The target is human mitochondrial genome maintenance exonuclease 1 (MGME1, UniProt Q9BQP7).

Target sequence: VPQNWFPIFNPERSDKPNASDPSVPLKIPLQRNVIPSVTRVLQQTMTKQQVFLLERWKQRMILELGEDGFKEYTSNVFLQGKRFHEALESILSPQETLKERDENLLKSGYIESVQHILKDVSGVRALESAVQHETLNYIGLLDCVAEYQGKLCVIDWKTSEKPKPFIQSTFDNPLQVVAYMGAMNHDTNYSFQVQCGLIVVAYKDGSPAHPHFMDAELCSQYWTKWLLRLEEYTEKKKNQ

Starting minibinder sequence: SPERLEEIIRKLEEAVKLFEEGKIEEALDILWEVLMELLELIEETGDPELYEILLRVMDALDLIDYGRPEEAIRILEEAIRRLEELIE

A model of the two together, with the target as the first chain:
């Protein structure tokens, strides 16, 4: 149980549509500061299983590809992920026209993979937007806030080279989602809140992406785990 | 530590039962706990047989994700037998 509990939801905010809501999704700029990002916190507090799996994977890849081959492989994976997120932001932006889009950006297996999910996404409220939790002292850059099958969600898009049909196989992705959610719900740049999450895992070969919906109860359970990871991070920094 | 090995066996037996009942997510939660416990025991003992068992549990996790639960169950049952031999 975390020592410094804080609520994920804000009862003073609505998650319902507002007639005065802007027609353009929010895109709050990320500001440089000294407080940690969600991804930094998670990276610095990896579990023993995560460290073991990562190190074993690295060693096997370096053995197979060599050091230079491994560097090239990881650079390519990073570039594919970046292009995937750029394509999704373009697709979900209401101000984009087809002629203004990079045709090659839209032609990927990952984009094909998510098509059935995108048909259920509407009412985009935020894209690539910064969040800050001033009380708990962390920042993040959320991918998307939109309705999925009628439920307003923080949506996080991921690429994967292996199938992840169960949320248990997504490692820290649920923590990332709830950390963004909790920050957004208490960030003065936002006038609404979100109580549900969605992790979408996309595949390079175009296979149907796996959605992992998180209702409010599941989000609250993962929020407790996020608070423990943040507490662990804070304690590590005090001892440095 | 026969007691820790017995607890791991109990968890693996429970996971197998849950997989057979179609309760995949609950079984996966247990397997991740087993992975942690095996890693801790390997760190303390250096036992190469525990490391091999760990690798088999990892294989089972992959097989579940690839939609091959019957193969995963067979691997977990073998892991249980190997753990039982370490106690004796």
């Amino acid at each position: 149980v975390p020592q410094n509990w804080f609520p994920i939801f804000n009862p003073e905010r609505s998650d319902k549509p507002n007639a005065s809501d802007p027609s353009v999704p929010l895109k709050i700029p990320l500001q440089r500061n000294v407080i940690p990002s969600v991804t930094r916190v998670l990276q610095q507090t990896m579990t023993k299983q995560q460290v073991f799996l990562l190190e074993r994977w690295k060693q096997r890849m370096i053995l197979e590809l060599g050091e230079d081959g491994f560097k090239e492989y990881t650079s390519n994976v990073f570039l594919q992920g970046k292009r995937f997120h750029e394509a999704l932001e373009s697709i979900l932006s209401p101000q984009e026209t087809l002629k203004e889009r990079d045709e090659n950006l839209l032609k990927s297996g990952y984009i094909e993979s998510v098509q059935h999910i995108l048909k259920d996404v509407s009412g985009v409220r935020a894209l690539e937007s910064a969040v800050q939790h001033e009380t708990l002292n962390y920042i993040g850059l959320l991918d998307c806030v939109a309705e999925y099958q009628g439920k307003l969600c923080v949506i996080d898009w991921k690429t994967s080279e292996k199938p992840k049909p169960f949320i248990q196989s997504t490692f820290d992705n649920p923590l990332q989602v709830v950390a963004y959610m909790g920050a957004m719900n208490h960030d003065t740049n936002y006038s609404f809140q979100v109580q549900c999450g969605l992790i979408v895992v996309a595949y390079k070969d175009g296979s149907p992406a796996h959605p992992h919906f998180m209702d409010a109860e599941l989000c609250s359970q993962y929020w407790t785990k996020w608070l423990l990871r943040l507490e662990e991070y804070t304690e590590k920094k005090k001892n440095q | 530590s026969p007691e820790r090995l017995e607890e791991i066996i109990r968890k693996l037996e429970e996971a197998v039962k849950l997989f057979e009942e179609g309760k995949i997510e609950e079984a996966l939660d247990i397997l991740w706990e087993v992975l942690m416990e095996l890693l801790e025991l390997i760190e303390e003992t250096g036992d190469p047989e525990l490391y091999e068992i760990l690798l088999r549990v990892m294989d089972a996790l992959d097989l579940i994700d690839y939609g091959r639960p019957e193969e995963a169950i067979r691997i977990l049952e073998e892991a249980i037998r190997r753990l039982e031999e370490l106690i004796e």

All structures and effects described here are computational predictions, and none has been confirmed by experiment.

The first variant changes the binder's methionine 36 to glutamate and glutamate 43 to glutamine, both on helix 2. Met36 lies against the target's Lys48 and Gln49, and Glu43 forms a salt bridge with that lysine. Predicted binding is essentially unchanged. Both new side chains only graze the target, which suggests that the old contacts are dispensable. The starting design remains the baseline.

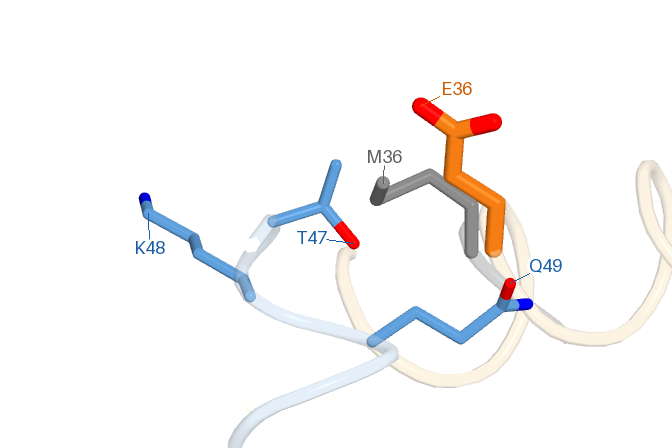
Methionine 36 to glutamate, with the old side chain gray, the new one orange, and target residues Thr47, Lys48 and Gln49 blue. In every panel, a dashed line is a polar contact in that particular model; the text follows the consensus of the predictions, so the two can differ.

Next, methionine 36 to glutamate is paired with isoleucine 24 to methionine, at a helix 2 position touching the target's Phe166. This variant ranks better and becomes the baseline. Met24 keeps that contact, binder Glu25 joins it, and binder Trp32 gains a hydrogen bond to the backbone of target Gln168. Glu36 again only grazes target Gln49, so a flexible methionine settling against the aromatic ring is a plausible explanation, though it is not isolated.

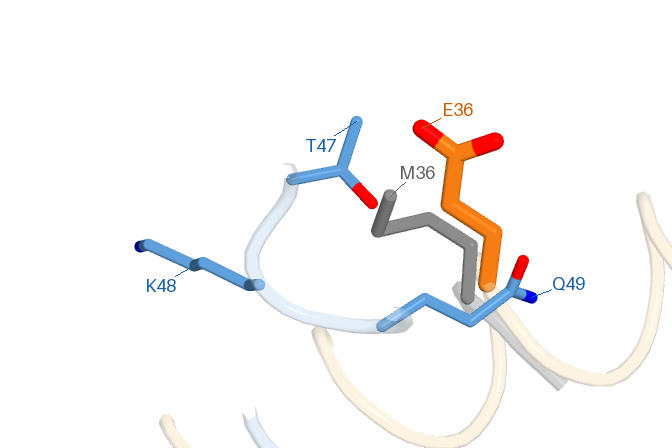
Methionine 36 to glutamate beside target Thr47, Lys48 and Gln49.

Returning methionine 24 to isoleucine, beside target Phe166, comes together with tyrosine 66 to leucine on helix 3, where the tyrosine rests on target Pro163. The pair is predicted to diminish binding. Both positions keep their partners, but binder Glu25 loses touch with Phe166. Either substitution could be responsible.

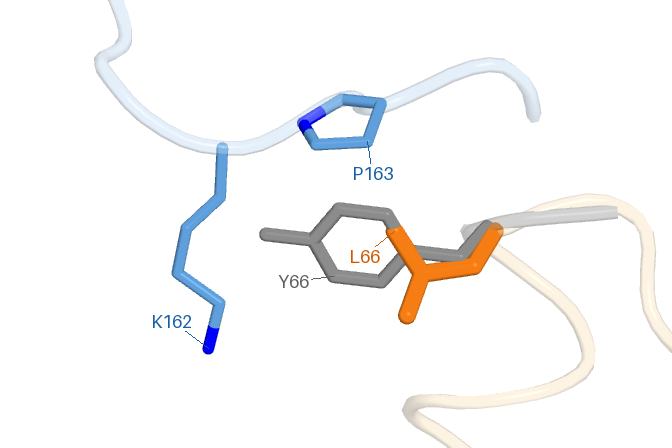
Tyrosine 66 to leucine near target Lys162 and Pro163.

Another variant combines methionine 24 to isoleucine with leucine 39 to isoleucine. Leu39, on helix 2, contacts the target's Gln49 and Phe52. Predicted binding is slightly weaker. Both new residues touch the same partners as the old ones, so the contacts do not explain the dip.

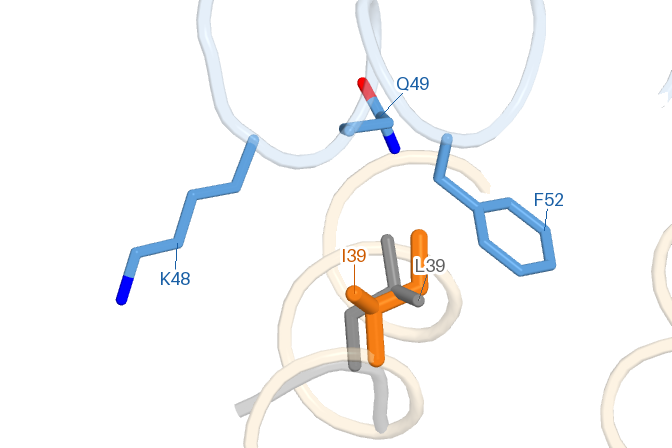
Leucine 39 to isoleucine among target Lys48, Gln49 and Phe52.

Methionine 24 to isoleucine is then tried with glutamate 25 to serine, replacing a side chain that lies along target Phe166 and Gln168. The variant ranks slightly worse. Ser25 hydrogen-bonds to Gln168, but binder Trp32 loses its bond to that residue's backbone. Every return to Ile24 has now come with a decline, hinting that this beta-branched side chain fits less well.

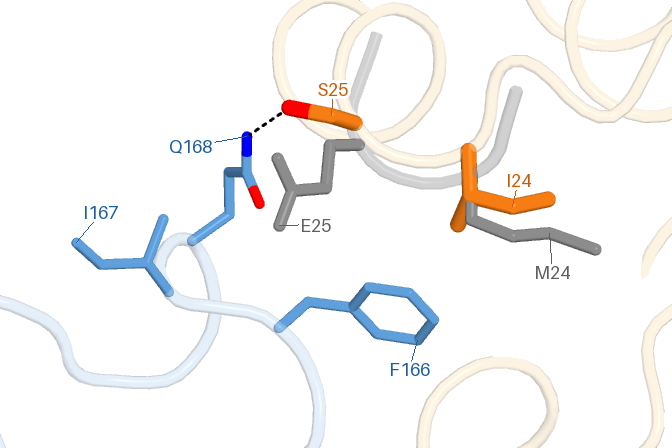
Glutamate 25 to serine and methionine 24 to isoleucine, with target Phe166, Ile167 and Gln168.

On helix 3, leucine 61 to methionine alters a residue with no consistent target contact. The ranking hardly moves. Methionine also fails to engage the target, which probably explains the indifference.

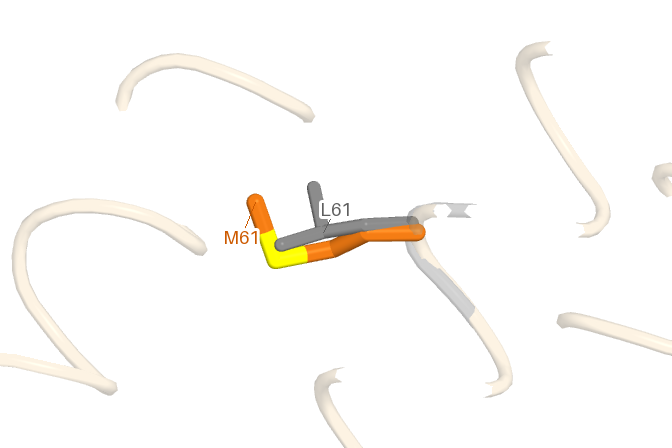
Leucine 61 to methionine, with no target residue near enough to draw.

Methionine 24 to leucine, on its own, revisits the contact with target Phe166. The variant is predicted to bind about as well as the baseline, which keeps Met24. Leucine still meets the ring, so either hydrophobic side chain seems to serve. Binder Trp32 loses its bond to the target's Gln168 backbone at no evident cost.

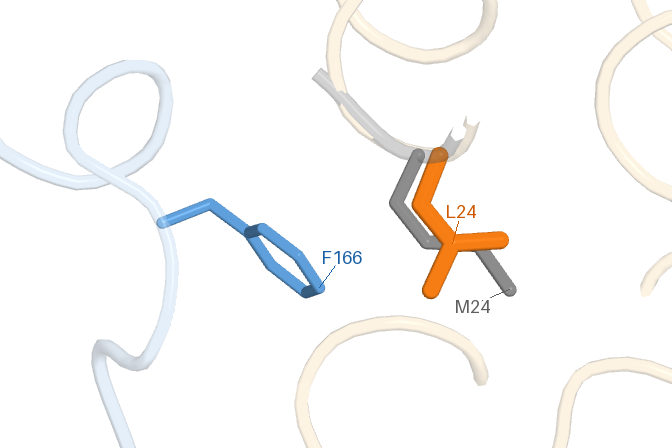
Methionine 24 to leucine next to target Phe166.

The next variant changes leucine 39 to isoleucine and leucine 61 to tryptophan. The first leucine touches target Gln49 and Phe52, while the second has no regular partner. Predicted binding is stronger, and both substitutions enter the baseline. Trp61 lies against target Gln168 and hydrogen-bonds to Ser169, while Ile39 adds a contact with target Lys48. The large indole probably spans a gap that leucine and methionine leave open, and it brings a hydrogen-bond donor with it.

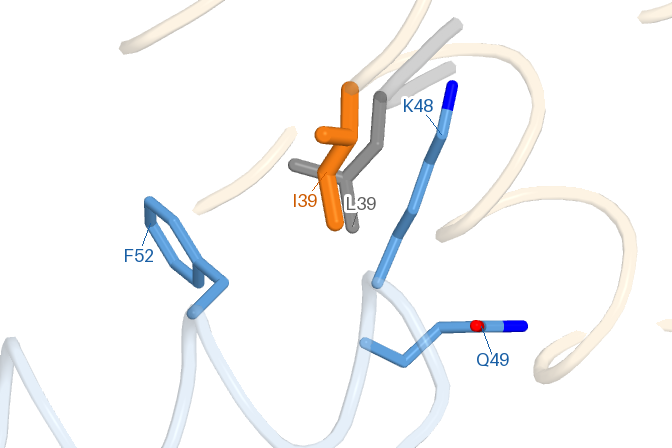
Leucine 39 to isoleucine, shown with target Lys48, Gln49 and Phe52.

Tryptophan 61 to methionine, made alone, replaces the residue that meets target Gln168 and Ser169. This variant is predicted to bind worse. Met61 holds neither contact, and binder Asp29 also loses its hydrogen bond to Gln168. With Ile39 still present, the comparison shows that the tryptophan itself matters to the prediction, and it stays.

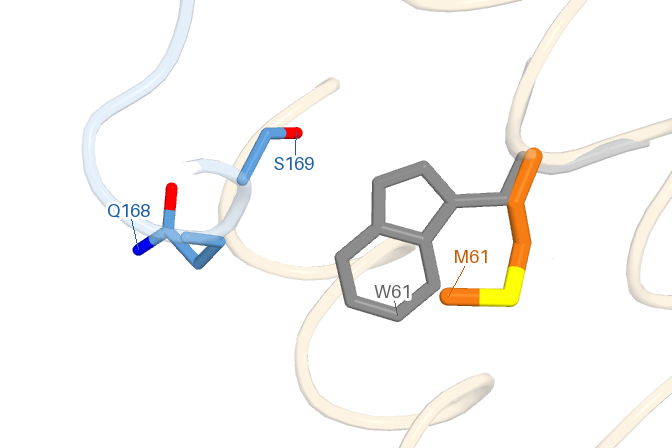
Tryptophan 61 to methionine beside target Gln168 and Ser169.

Four substitutions then arrive together: aspartate 29 to glutamate and leucine 35 to methionine on helix 2, with leucine 55 to isoleucine and methionine 58 to valine on helix 3. Asp29 hydrogen-bonds to target Gln168, Leu35 skims target Gln49, Leu55 touches target Arg56, and Met58 spans target Phe52, Leu53 and Arg56. The set is predicted to boost binding and becomes the baseline.

Glu29 keeps the hydrogen bond. Along the target helix, Met35 now covers Gln49 and Leu53, Ile55 adds Phe52, and the smaller Val58 touches only Leu53. This looks like a better shared fit around a hydrophobic patch, although no single substitution can be credited.

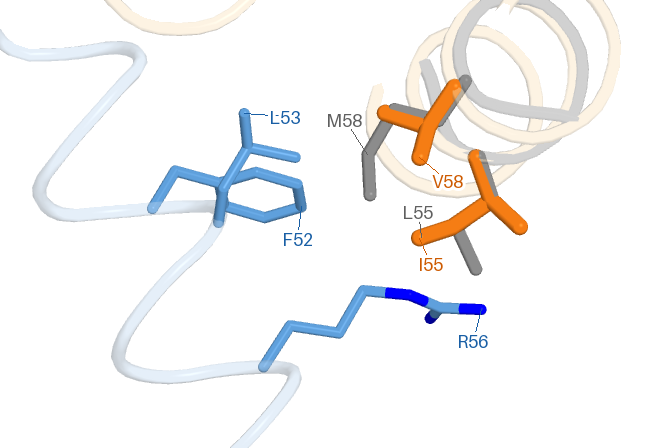
Methionine 58 to valine and leucine 55 to isoleucine, facing target Phe52, Leu53 and Arg56.

Leucine 54 to isoleucine and tyrosine 66 to glutamate alter helix 3 residues that touch target Phe52 and Pro163, respectively. The variant ranks level with the baseline. Ile54 preserves its contact, as a similar hydrophobic residue might, while Glu66 only brushes the proline.

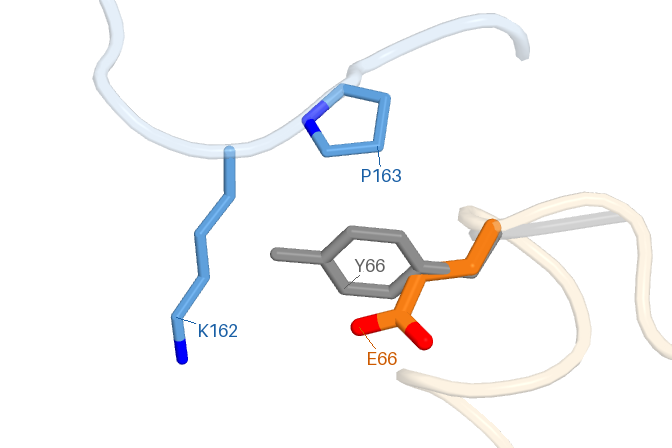
Tyrosine 66 to glutamate near target Lys162 and Pro163.

Tyrosine 66 to glutamate is next made by itself, removing the ring that sits on target Pro163. Predicted binding again holds steady. Little of the contact survives, so it appears to contribute little.

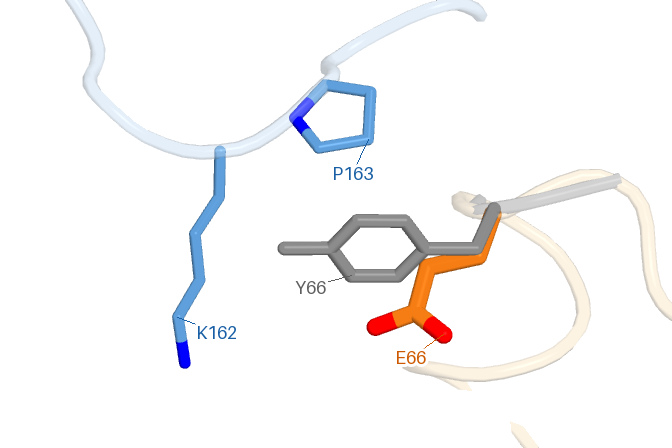
Tyrosine 66 to glutamate, with target Lys162 and Pro163 alongside.

Tyrosine 66 to glutamate is then joined by glutamate 29 to aspartate and valine 58 to isoleucine. Glu29 bonds to target Gln168, and Val58 touches target Leu53. The ranking is about the same, and the baseline stands. Asp29 keeps the bond and Ile58 reaches target Phe52 as well, suggesting that both positions tolerate close chemical relatives.

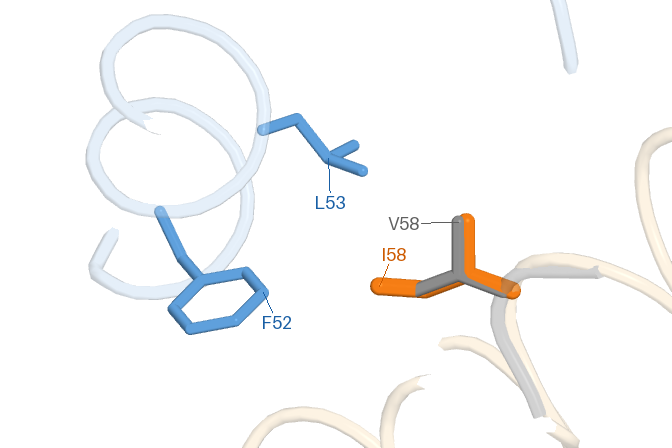
Valine 58 to isoleucine opposite target Phe52 and Leu53.

Glutamate 25 to tyrosine and valine 58 to aspartate affect both sides of the site: Glu25 lies along target Phe166 and Gln168, and Val58 against target Leu53. This variant ranks far worse. Tyr25 contacts target Ile167 and Gln168, while Asp58 leaves the leucine for a salt bridge with target Arg56. Binder Trp32 loses its backbone hydrogen bond to target Gln49 and its contact with Phe171. A charge beside the hydrophobic patch probably costs more than the salt bridge repays, though the bulky tyrosine may share the blame.

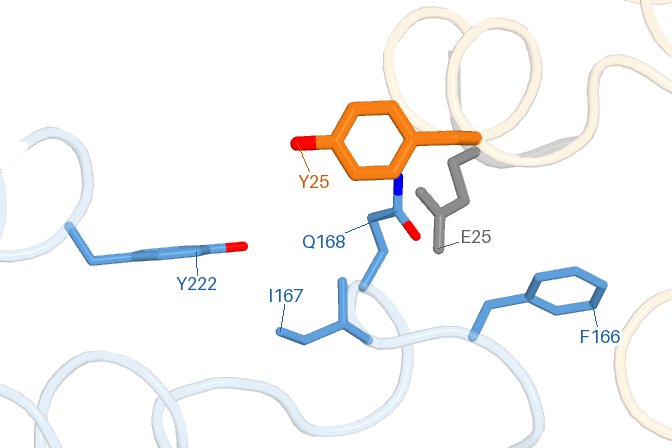
Glutamate 25 to tyrosine, with target Phe166, Ile167, Gln168 and Tyr222.

Leucine 28 to serine shortens a helix 2 side chain that leans on target Phe166 and Gln168. Predicted binding is little changed, and Leu28 stays. Ser28 makes no lasting contact, but binder Trp61 picks up target Leu53 and Phe171, and binder Val58 picks up target Phe52, which may compensate.

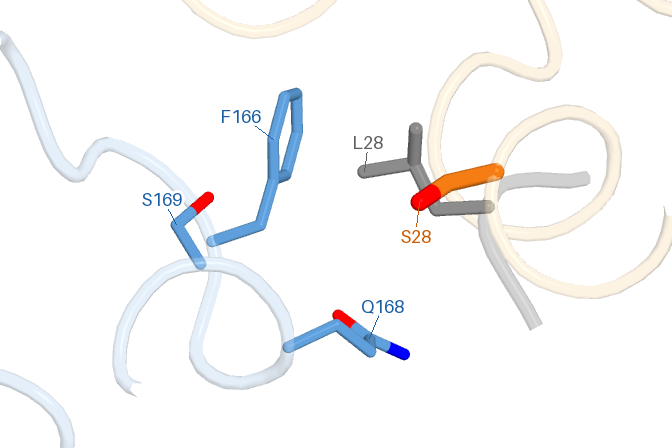
Leucine 28 to serine near target Phe166, Gln168 and Ser169.

The best design overall is the baseline set by the four-substitution variant. It carries Met24, Glu29, Met35, Glu36, Ile39, Ile55, Val58 and Trp61, ranks far better than the start, and has a confidently predicted interface.

Final sequence: SPERLEEIIRKLEEAVKLFEEGKMEEALEILWEVMEELIELIEETGDPELYEILIRVVDAWDLIDYGRPEEAIRILEEAIRRLEELIE

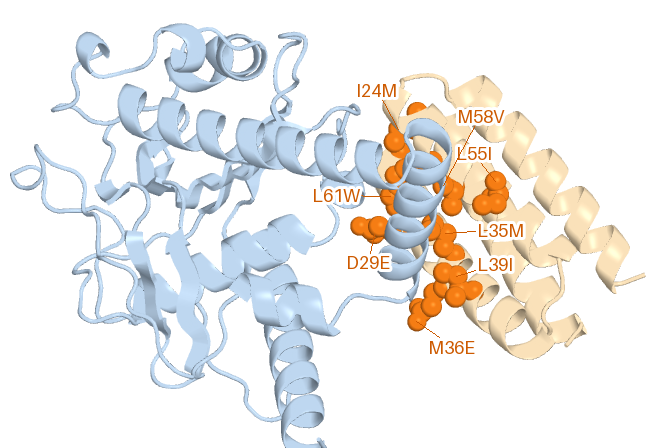
The final complex, with the target pale blue, the binder pale orange, and side chains that differ from the start as orange spheres.

The predictions favor a binder that covers two neighboring target surfaces. Around the target's Phe52 and Leu53, they favor hydrophobic side chains at binder positions 35, 39, 54, 55 and 58, with valine or isoleucine at 58. Along the target's Phe166 to Ser169, they favor methionine or leucine at binder position 24, a hydrogen-bonding glutamate or aspartate at 29, and tryptophan at 61, the best-supported single preference. Binder Trp32 links the two surfaces in the model, Tyr51 adds cover for target Phe52, and Glu40 and Glu43 pair with target Lys48. Of these four, only Glu43 is varied, with no evident cost in a paired substitution.

Binder positions 28 and 66 accept serine and glutamate, respectively, so a visible contact need not be an important one. The predictions argue against trading Trp61 for methionine, tentatively against isoleucine at 24, and most strongly against aspartate at 58 combined with tyrosine at 25, even though that pair creates a new salt bridge.